# Reading an antibody interface on a Boletus lectin domain

The surface this antibody Fv covers is a stretch of strands and loops on a ricin B lectin domain-containing protein from Boletus. It is rich in tyrosines, interspersed with aliphatic, polar and charged side chains.

Target sequence: MVNFPNIPAQGVQFRLRARDSEYVIYSRTQNDPLVWHYNGPPYNDQIFTLIYGTGPRLNLYAIKSVPNGRVLYSRYTAEPNVGNIGGDGTYNDNWFQFIQDDNDPNSFRIYSLASDSVLYSRTTQDPQFGNYTGAKYNDQLWHFEIVSGQ

Starting binder: VH: QVQLVQSGAEVKKPGSSVKVSCKASGGSLSNSKISWVRQAPGQGLEWMGGIVSIFDVTNYAQKFQGRVTITADESTSTAYMELSSLRSEDTAVYYCARTKKYQPSYDSGTRIYKEIWGQGTTVTVSS VL: QSALTQPASVSASPGQSITISCTGTSSDLLDRNPVSWYQQHPGKAPKLLIFDDSKRPSGVSHRFSGSKSGNTASLTISGLQAEDEADYYCASLGPIPNLVFGTGTKVTVL

Computed backbone of the complex, before any changes:
Amino acid sequence: MVNFPNIPAQGVQFRLRARDSEYVIYSRTQNDPLVWHYNGPPYNDQIFTLIYGTGPRLNLYAIKSVPNGRVLYSRYTAEPNVGNIGGDGTYNDNWFQFIQDDNDPNSFRIYSLASDSVLYSRTTQDPQFGNYTGAKYNDQLWHFEIVSGQ
Amino acid sequence: QVQLVQSGAEVKKPGSSVKVSCKASGGSLSNSKISWVRQAPGQGLEWMGGIVSIFDVTNYAQKFQGRVTITADESTSTAYMELSSLRSEDTAVYYCARTKKYQPSYDSGTRIYKEIWGQGTTVTVSS
Amino acid sequence: QSALTQPASVSASPGQSITISCTGTSSDLLDRNPVSWYQQHPGKAPKLLIFDDSKRPSGVSHRFSGSKSGNTASLTISGLQAEDEADYYCASLGPIPNLVFGTGTKVTVL
């Protein structure tokens, strides 16, 4: 099985936490890099909701920042390779698939069809966050962390 | 030197199915996307669907959803496309293509993009 | 029916430069979607010439260059040679997961 089975419902708010680094993704509108990972206090720019794809985008999702409404993107050669943009999934690089890991069924990779890449978070070597097209590694594994009071 | 070798030409009756194979010779399908593209006589290229081998993720063009099945067998380095409920308008040359996007490491500035195509398989649907 | 429109044909003499356009039928289709270009000789499979709007794969002549501005992508062939006579297609993502090919352009070398 490829798709992660426990996708948050529409309207559910969550953080994306890397399994191994325990850093969360943030998405903000000022101070580059606009999208990165963070190991500190909880802030609102770490909170996302999903836009569910329809029709040809079945099982694809846009990852929308709750406080600013921008969606994430992943690009292959264009920099920044991971960032955010306005709209509700206007562009094909806004759409992601959550792929269950073969060995850890509670974890998933955040895969972009547009760039053929997954997001990663690591703590030891620069760049510590980004997208990657290649072999599977454990620092590409993520969890949905549901925001309390949902 | 990877080459994609497709199965031979087929003549089919309306309502039947065809299964076209695409074998990677001199390499593998691992870490690749395999796409299937057809071309009717005198017409342009039309994408049918593809498979991302490392994740076993399949995607199909809406026009073919429900009639096309794309699979890959990494042990034999072979991808397959099966089209059912054939009609005369399915007469075309069917191509497979392997796209490999690759980075040697996370910190590499090099992003590789390679693509190779099979020779094509002619499928003729006639009564 | 293609979401990417190309001129049906272009012709020029050897040594000249030509430009083939590719325009999305919706106004922002190509704006952020990467564009590829393919060459296809009669009876042969397509060959990738350009990916990500302007990048050449290894082994593709520098005579082929790609560019994109807004919703229009362009392939330029400089120093036209007899072997450049072929069909040329742009391609980009339509609604994911659909890859869309343009209508195709026949290049004739006079």
């Amino acid at each position: 099985m490829v798709n992660f089975p426990n996708i948050p419902a529409q309207g559910v708010q969550f953080r994306l936490r890397a399994r191994d680094s325990e850093y969360v993704i943030y998405s903000r509108t000022q101070n580059d890099p606009l999208v990165w990972h963070y190991n500190g206090p909880p802030y609102n720019d770490q909170i996302f909701t999903l836009i569910y794809g329809t029709g040809p985008r079945l099982n694809l999702y846009a990852i929308k920042s709750v406080p600013n409404g921008r969606v994430l993107y992943s690009r292959y050669t264009a920099e920044p390779n991971v960032g955010n943009i306005g709209g509700d999934g206007t562009y094909n690089d806004n759409w992601f698939q959550f792929i269950q890991d073969d060995n850890d069924p509670n974890s998933f990779r955040i895969y972009s069809l547009a760039s053929d890449s997954v997001l990663y978070s690591r703590t030891t070597q620069d760049p510590q966050f980004g997208n990657y097209t290649g072999a599977k590694y454990n620092d590409q594994l993520w969890h949905f962390e549901i925001v309390s009071g949902q | 030197q990877v080459q994609l070798v497709q199965s031979g030409a087929e003549v089919k009756k309306p309502g039947s199915s065809v299964k076209v194979s695409c074998k990677a010779s001199g390499g593998s399908l691992s870490n690749s996307k395999i796409s299937w593209v057809r071309q009717a006589p005198g017409q342009g290229l039309e994408w049918m669907g593809g498979i991302v081998s490392i994740f076993d993720v399949t995607n199909y063009a809406q026009k073919f959803q429900g009639r096309v099945t794309i699979t890959a067998d990494e042990s034999t380095s072979t991808a397959y496309m099966e089209l059912s409920s054939l009609r005369s308008e399915d007469t075309a040359v069917y191509y497979c293509a392997r796209t490999k996007k690759y980075q040697p490491s996370y910190d590499s500035g090099t992003r590789i993009y390679k693509e190779i195509w099979g020779q094509g398989t002619t499928v003729t649907v006639s009564s | 029916q293609s979401a990417l429109t190309q001129p049906a044909s272009v012709s020029a003499s050897p040594g000249q430069s030509i430009t083939i356009s590719c325009t999305g039928t919706s106004s922002d289709l190509l704006d952020r979607n990467p564009v590829s270009w393919y060459q296809q000789h009669p009876g042969k499979a397509p060959k990738l010439l350009i990916f990500d709007d302007s990048k050449r794969p290894s082994g593709v002549s520098h005579r082929f260059s790609g560019s994109k501005s807004g919703n229009t992508a362009s392939l330029t062939i400089s120093g036209l040679q007899a072997e450049d006579e072929a069909d040329y297609y742009c391609a980009s993502l339509g609604p994911i997961p659909n890859l869309v090919f343009g209508t195709g352009t026949k290049v004739t070398v006079l």

All structures and outcomes here are computed predictions, and real binding may differ. Binder residues are marked VH or VL, and unmarked residues belong to the target. Numbering is sequential along each chain. Each mutant is built on the running best and compared with it.

## Threonine in place of VH Ser53, tyrosine in place of VH Phe55, glycine in place of VH Asp56

In CDR-H2, VH Phe55 lies against Ile99, Arg109, Tyr111, Val118 and Lys136. VH Asp56 grazes Val2, and VH Ser53 has no steady partner.

Carrying these changes, the Fv is probably a stronger binder, and it becomes the running best. Tyrosine keeps the same neighbours, while threonine and glycine make no lasting contact, so the contacts leave the gain unexplained.

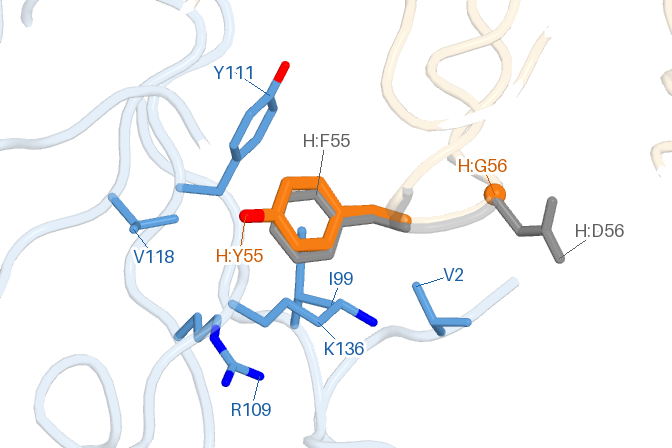
VH Tyr55 and VH Gly56 near Val2, Tyr111 and Lys136, with old side chains gray, new ones orange and target residues blue. Each close-up shows one of several predicted models, with close polar atoms joined by dashes; the discussion ignores those that don't recur across predictions.

## Leucine in place of VH Tyr55, glycine in place of VH Ser105, lysine in place of VL Arg32

VH Tyr55 covers the patch around Tyr111, and VH Ser105 brushes Tyr132. VL Arg32 touches Tyr91 and forms a salt bridge with Asp93, near the like-charged Arg75.

Introducing these changes is expected to lower binding. Leucine retains only Tyr111, lysine loses the salt bridge, and glycine still brushes Tyr132. Lost packing and lost charge pairing may both contribute.

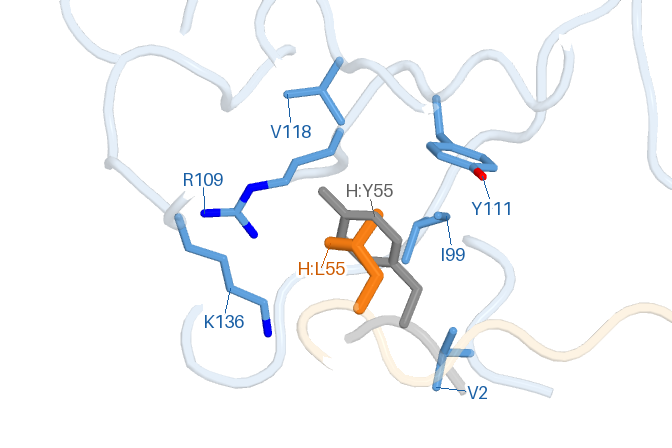
Leucine in place of VH Tyr55, with Ile99 and Tyr111.

## Leucine in place of VH Tyr55, threonine in place of VH Arg111, valine in place of VL Arg32

VH Arg111, in CDR-H3, rests on Tyr76 and Thr77 and hydrogen-bonds to Asn81 and the Tyr76 backbone. VH Tyr55 covers its patch, and VL Arg32 pairs with Asp93.

All told, this mutant is predicted to bind far more weakly. Leucine again keeps only Tyr111, valine keeps only Tyr91, and threonine finds no steady partner. The shorter side chains probably thin the interface in several places.

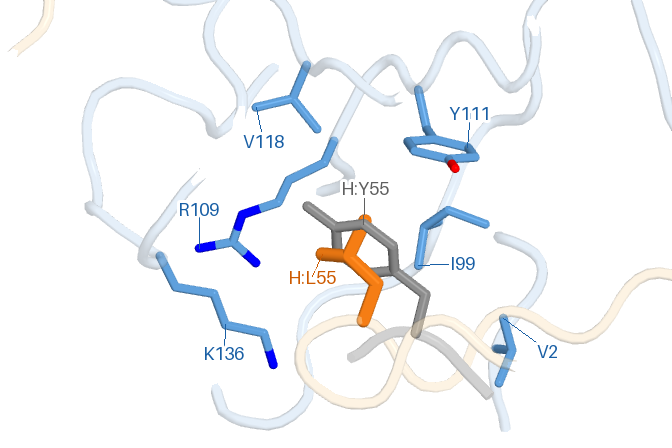
Leucine in place of VH Tyr55, with Tyr111 and Val118.

## Arginine in place of VH Lys101, glycine in place of VH Tyr106, isoleucine in place of VL Leu93

VH Lys101 touches Tyr76 and pairs with Asp116. VH Tyr106 nestles among Tyr120, Arg122, Tyr132 and Tyr137, hydrogen-bonding to Asp139 and Gln140. VL Leu93 meets Asn92 and Ala114.

Benchmarked against the running best, this mutant ranks about equally for predicted binding and is set aside. Glycine offers only a backbone bond to Arg122, and isoleucine keeps Ala114. Arginine bonds to Tyr76 and reaches Thr133, which may help offset the lost ring.

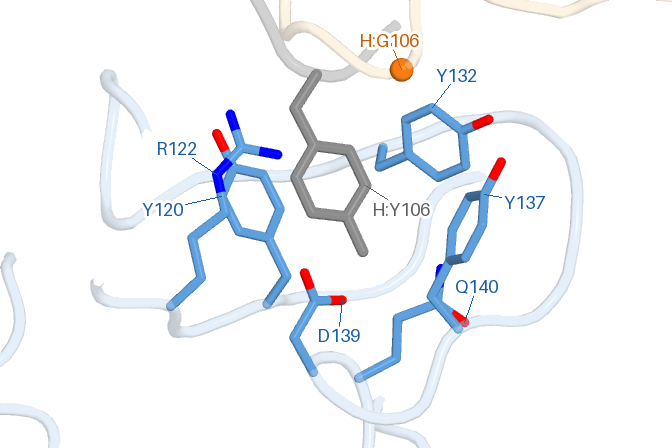
Glycine in place of VH Tyr106, with Arg122, Tyr132 and Asp139.

## Isoleucine in place of VH Tyr55, serine in place of VL Asp52, phenylalanine in place of VL Pro97

VH Tyr55 spans its patch, VL Asp52 hydrogen-bonds to Thr77, and VL Pro97 touches Pro56.

Relative to the running best, predicted binding deteriorates. Serine loses the hydrogen bond, and isoleucine meets Met1 but releases Arg109, Val118 and Lys136. Phenylalanine gains a largely hydrophobic site including Leu60, Trp95 and Leu113, apparently without making up the difference.

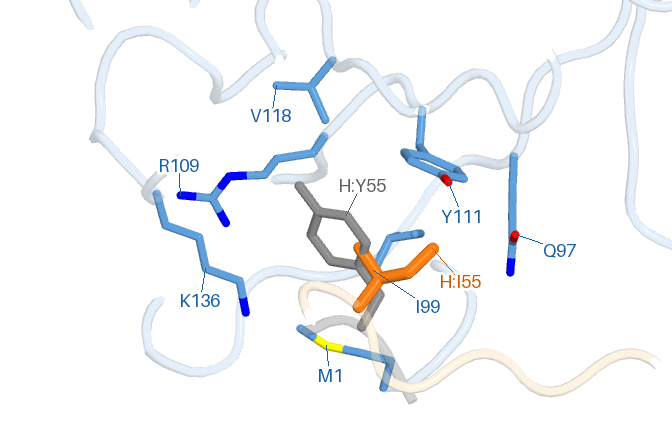
Isoleucine in place of VH Tyr55, with Met1, Ile99 and Tyr111.

## Leucine in place of VH Tyr55, tyrosine in place of VH Gln103

VH Gln103 lies on Tyr132 and grips the Thr133 backbone through both its backbone and its side chain. VH Tyr55 sits on the Tyr111 patch.

Modelled binding after these changes deteriorates. The new tyrosine keeps Tyr132 but loses the bonds to Thr133, while leucine reaches only Tyr111. Either loss could be responsible.

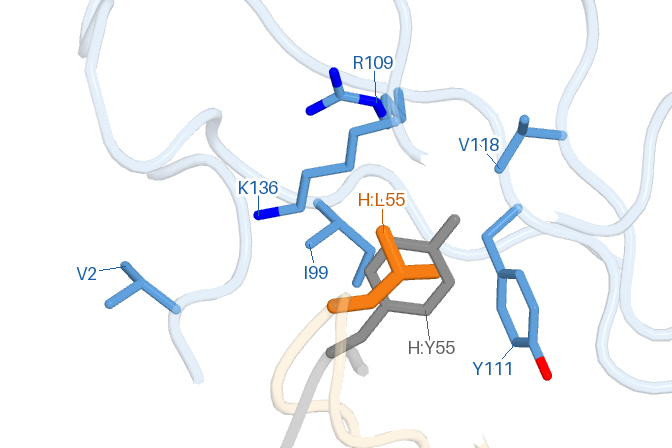
Leucine in place of VH Tyr55, with Arg109 and Tyr111.

## Valine in place of VH Tyr55, tryptophan in place of VH Asp107

VH Tyr55 reaches from Ile99 to Lys136, whereas VH Asp107 only skims Arg122, Asp126 and Pro127.

Carrying this pair, the Fv is probably a much weaker binder. Tryptophan finds Gln125, valine keeps just Ile99 and Tyr111, and neighbouring VH Ile54 lets go of Lys136. This suggests that CDR-H2 sits less snugly.

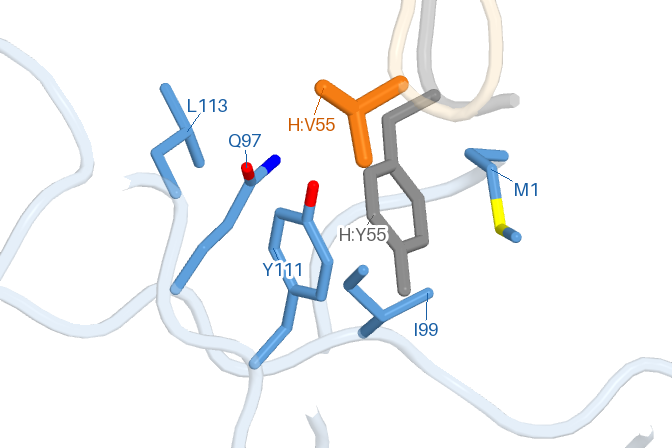
Valine in place of VH Tyr55 near Ile99 and Tyr111, with the old binder overlaid on the new pose.

## Methionine in place of VL Leu93, tyrosines in place of VL Ile96 and VL Pro97

In CDR-L3, VL Leu93 touches Asn92 and Ala114, and VL Pro97 touches Pro56. VL Ile96 meets Arg57, Leu60 and Leu113.

Introducing these changes is expected to leave binding intact, and they are not kept. Methionine preserves leucine's contacts. VL Tyr96 takes Pro56, while VL Tyr97 takes Arg57, Leu60 and Leu113, an exchange of partners that may add little overall.

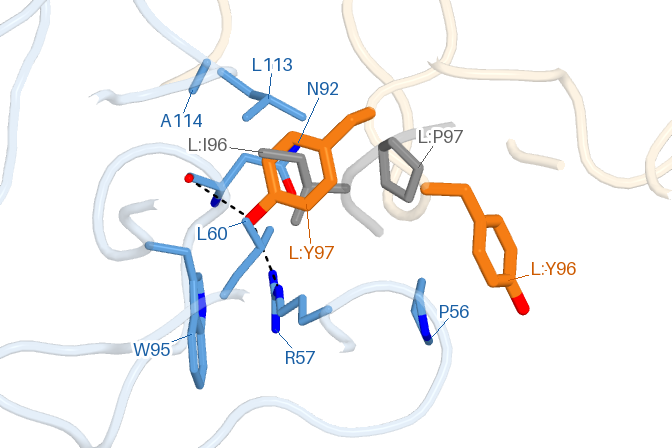
Tyrosines in place of VL Ile96 and VL Pro97, with Pro56, Arg57 and Leu60.

## Valine in place of VH Asn59, leucine in place of VL Pro97

VH Asn59 scarcely reaches Leu113, and VL Pro97 rests on Pro56.

All told, this mutant is predicted to bind more strongly and becomes the running best. Valine settles against Leu113, and leucine against Asn92 and Ala114. Together, the nonpolar additions seem to outweigh the loss of salt bridges from VH Lys33 and VH Lys101 to Asp116.

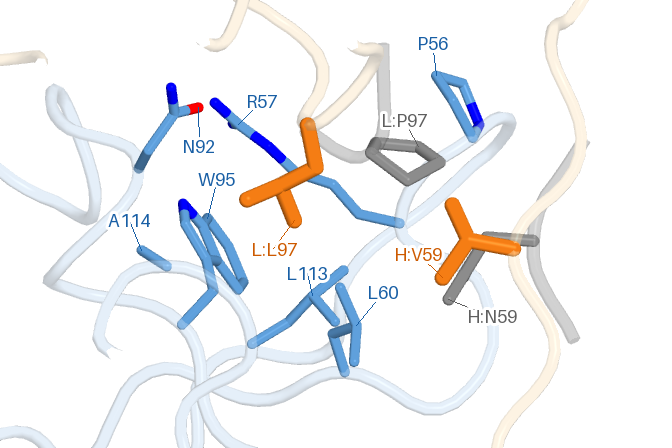
The new VH Val59 and VL Leu97, with Asn92, Leu113 and Ala114.

## Glutamate in place of VH Asn31

VH Asn31, in CDR-H1, has no steady contact with the target.

Relative to the running best, predicted binding is essentially unchanged, and asparagine stays. Glutamate merely grazes Ala135, probably too far out on the rim to matter.

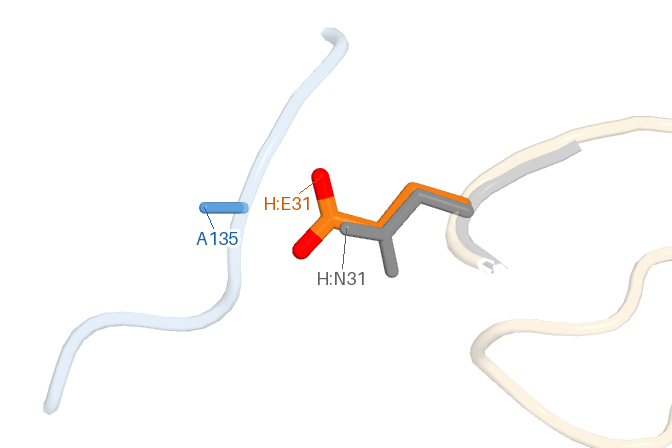
Glutamate in place of VH Asn31, with Ala135.

## Alanine in place of VH Gly56, tryptophan in place of VH Arg111, asparagine in place of VL Gly94

VH Gly56 brushes Met1, VH Arg111 now touches Tyr76 and bonds to Thr133, and the VL Gly94 backbone bonds to Asn92.

Computed binding after these changes remains comparable, so the running best stands. Alanine adds a backbone bond to Met1, and asparagine keeps the one to Asn92. Tryptophan lies against Tyr76 and Thr133, its broad ring plausibly standing in for arginine.

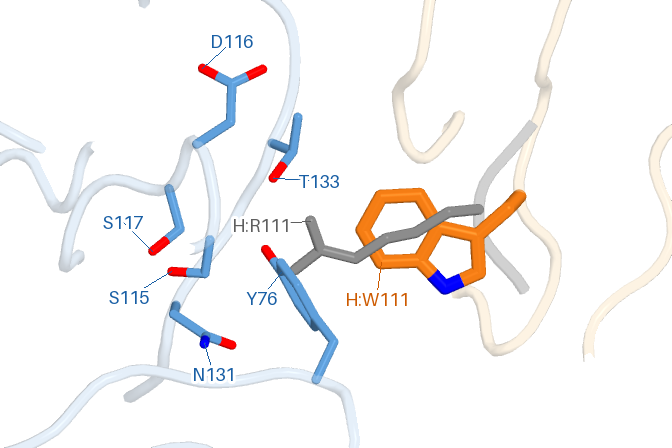
Tryptophan in place of VH Arg111, with Tyr76 and Thr133.

## Histidine in place of VH Lys101

In CDR-H3, VH Lys101 now leans on Asp116 without a salt bridge.

Carrying histidine, the Fv is probably a stronger binder, and this change is kept. The ring hydrogen-bonds to Asp116 while touching Tyr76 and Thr133. That combination may explain the gain; the earlier arginine, in a different background, reached only the latter pair.

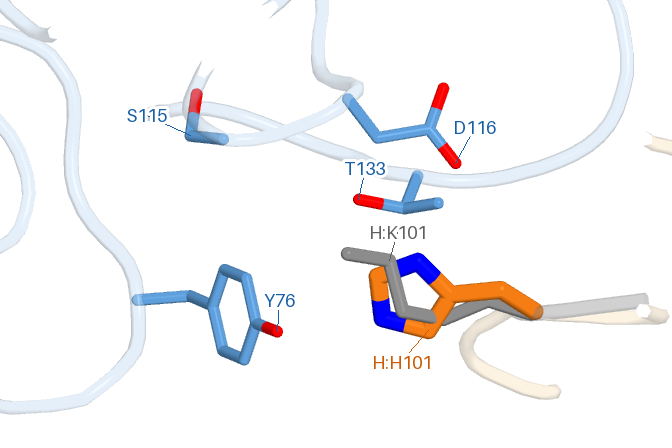
Histidine in place of VH Lys101, with Tyr76, Asp116 and Thr133.

## Phenylalanine in place of VH Gln103, glutamate in place of VH Tyr106

VH Gln103 bonds to Tyr132 and Thr133, and VH Tyr106 fills the tyrosine-lined site beside Asp139.

Introducing this pair is expected to lower binding sharply. Phenylalanine keeps the backbone bond to Thr133 but cannot supply the side-chain one. Glutamate only skims Arg122 and Gln125, perhaps repelled by Asp139, a penalty the earlier glycine would escape.

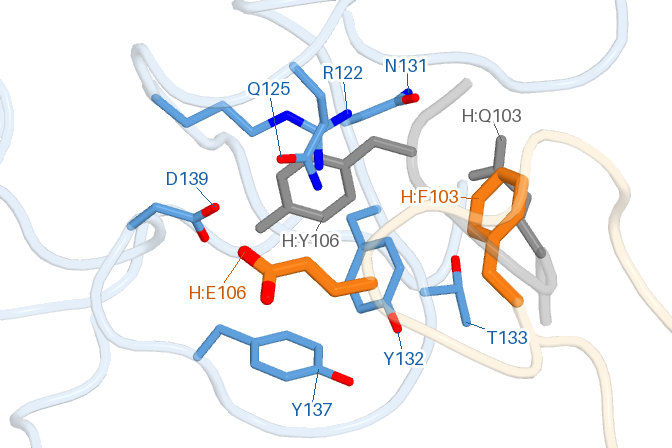
The new VH Phe103 and VH Glu106 near Arg122, Tyr132 and Thr133, with the old binder overlaid on the new pose.

## Arginine in place of VH Tyr55

The VH Tyr55 ring contacts both hydrophobic residues and the positively charged Arg109 and Lys136.

All told, the arginine mutant is predicted to bind more weakly. It keeps Ile99 and Tyr111 and bonds to the Gly134 backbone, but loses Val118 and Lys136. Reduced packing and repulsion from nearby Arg109 are likely causes.

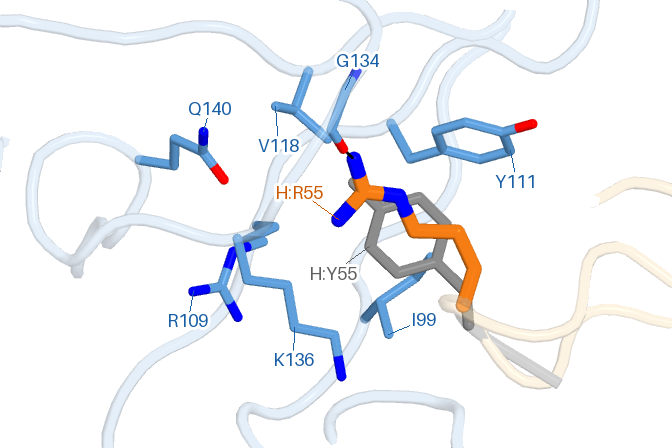
Arginine in place of VH Tyr55, with Arg109, Tyr111 and Gly134.

## Lysine in place of VH Tyr102, tryptophan in place of VH Tyr106, arginine in place of VL Leu97

VH Tyr102 grazes Thr133 and Gly134, VH Tyr106 bonds to Asp139 and Gln140, and VL Leu97 now touches Asn92 and Leu113.

Benchmarked against the running best, this mutant ranks far lower for predicted binding. Lysine stays marginal, and tryptophan sits among the tyrosines without those hydrogen bonds. Arginine touches only Leu60, and its charge may suit that nonpolar neighbourhood poorly.

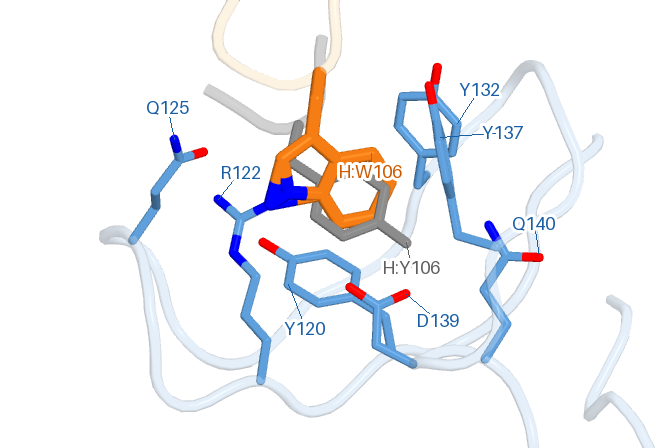
Tryptophan in place of VH Tyr106, with Tyr132, Asp139 and Gln140.

## Arginine in place of VH Lys33, glycine in place of VH Arg111

VH Lys33 rests against Asp116, while VH Arg111 engages Tyr76 and Thr133.

Relative to the running best, modelled binding deteriorates greatly. The new arginine bonds to the Leu113 backbone instead, glycine has no steady contact, and VH His101 loses its bond to Asp116. A looser hold on both Tyr76 and Asp116 is a plausible cause.

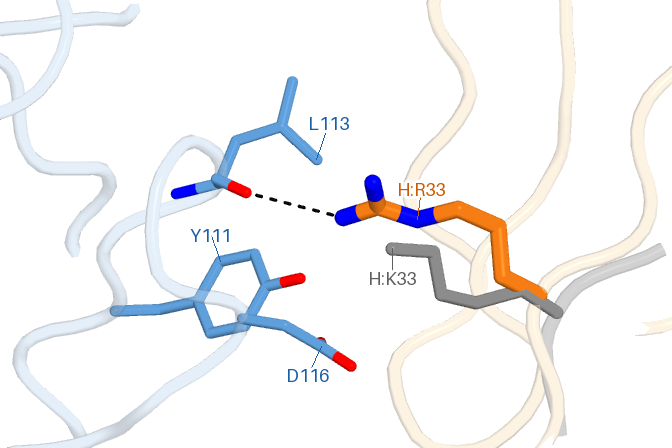
Arginine in place of VH Lys33, with Leu113 and Asp116.

## Glycine in place of VH Arg111, leucine in place of VL Asn33

VH Arg111 holds Tyr76 and Thr133, and VL Asn33 hydrogen-bonds to Asn92.

Predicted binding after these changes deteriorates steeply. Glycine loses both partners, and leucine, lacking an amide, only brushes Thr77 and Asn92. VL Asp52 also releases Tyr76 and VH His101 loses its Asp116 bond, suggesting that these contacts support one another.

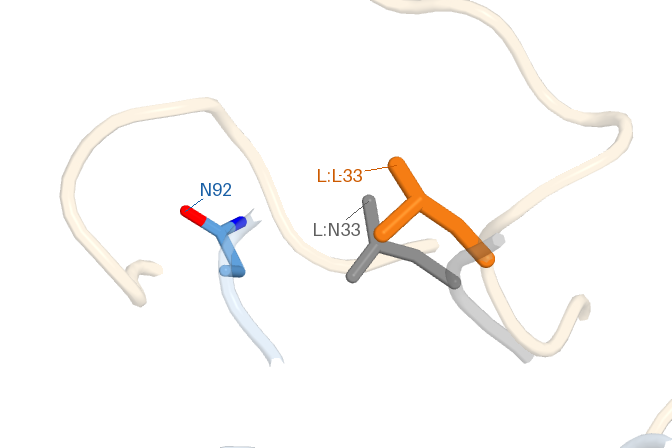
Leucine in place of VL Asn33, with Asn92.

## The resulting design

The best design is the mutant that introduces VH His101. It also carries VH Thr53, VH Tyr55, VH Gly56, VH Val59 and VL Leu97, and its predicted binding is far better than that of the start, with a confidently modelled interface.

Final binder: VH: QVQLVQSGAEVKKPGSSVKVSCKASGGSLSNSKISWVRQAPGQGLEWMGGIVTIYGVTVYAQKFQGRVTITADESTSTAYMELSSLRSEDTAVYYCARTKHYQPSYDSGTRIYKEIWGQGTTVTVSS VL: QSALTQPASVSASPGQSITISCTGTSSDLLDRNPVSWYQQHPGKAPKLLIFDDSKRPSGVSHRFSGSKSGNTASLTISGLQAEDEADYYCASLGPILNLVFGTGTKVTVL

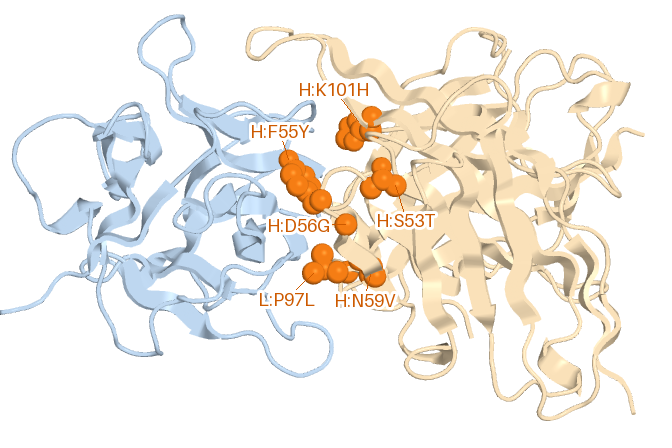
The final complex, with the target pale blue, the binder pale orange and the changed side chains as orange spheres.

## What this target wants

The predictions favor an aromatic ring at VH 55 across the Tyr111 patch, and histidine at VH 101 between Tyr76, Asp116 and Thr133. They also favor aliphatic side chains at VH 59 and VL 97 near Leu113, though that gain appears only as a pair. VH 111 seems to need a large side chain against Tyr76, either arginine or tryptophan.

Combined changes suggest keeping the polar contacts of VH Gln103, VL Arg32 and VL Asn33. VH Tyr106 is well seated, although one mutant tolerates glycine there.

The predictions disfavor arginine at VH 55. On the less direct evidence of combined changes, they also disfavor aliphatic residues there, small residues at VH 111, glutamate or tryptophan at VH 106, and arginine at VL 97.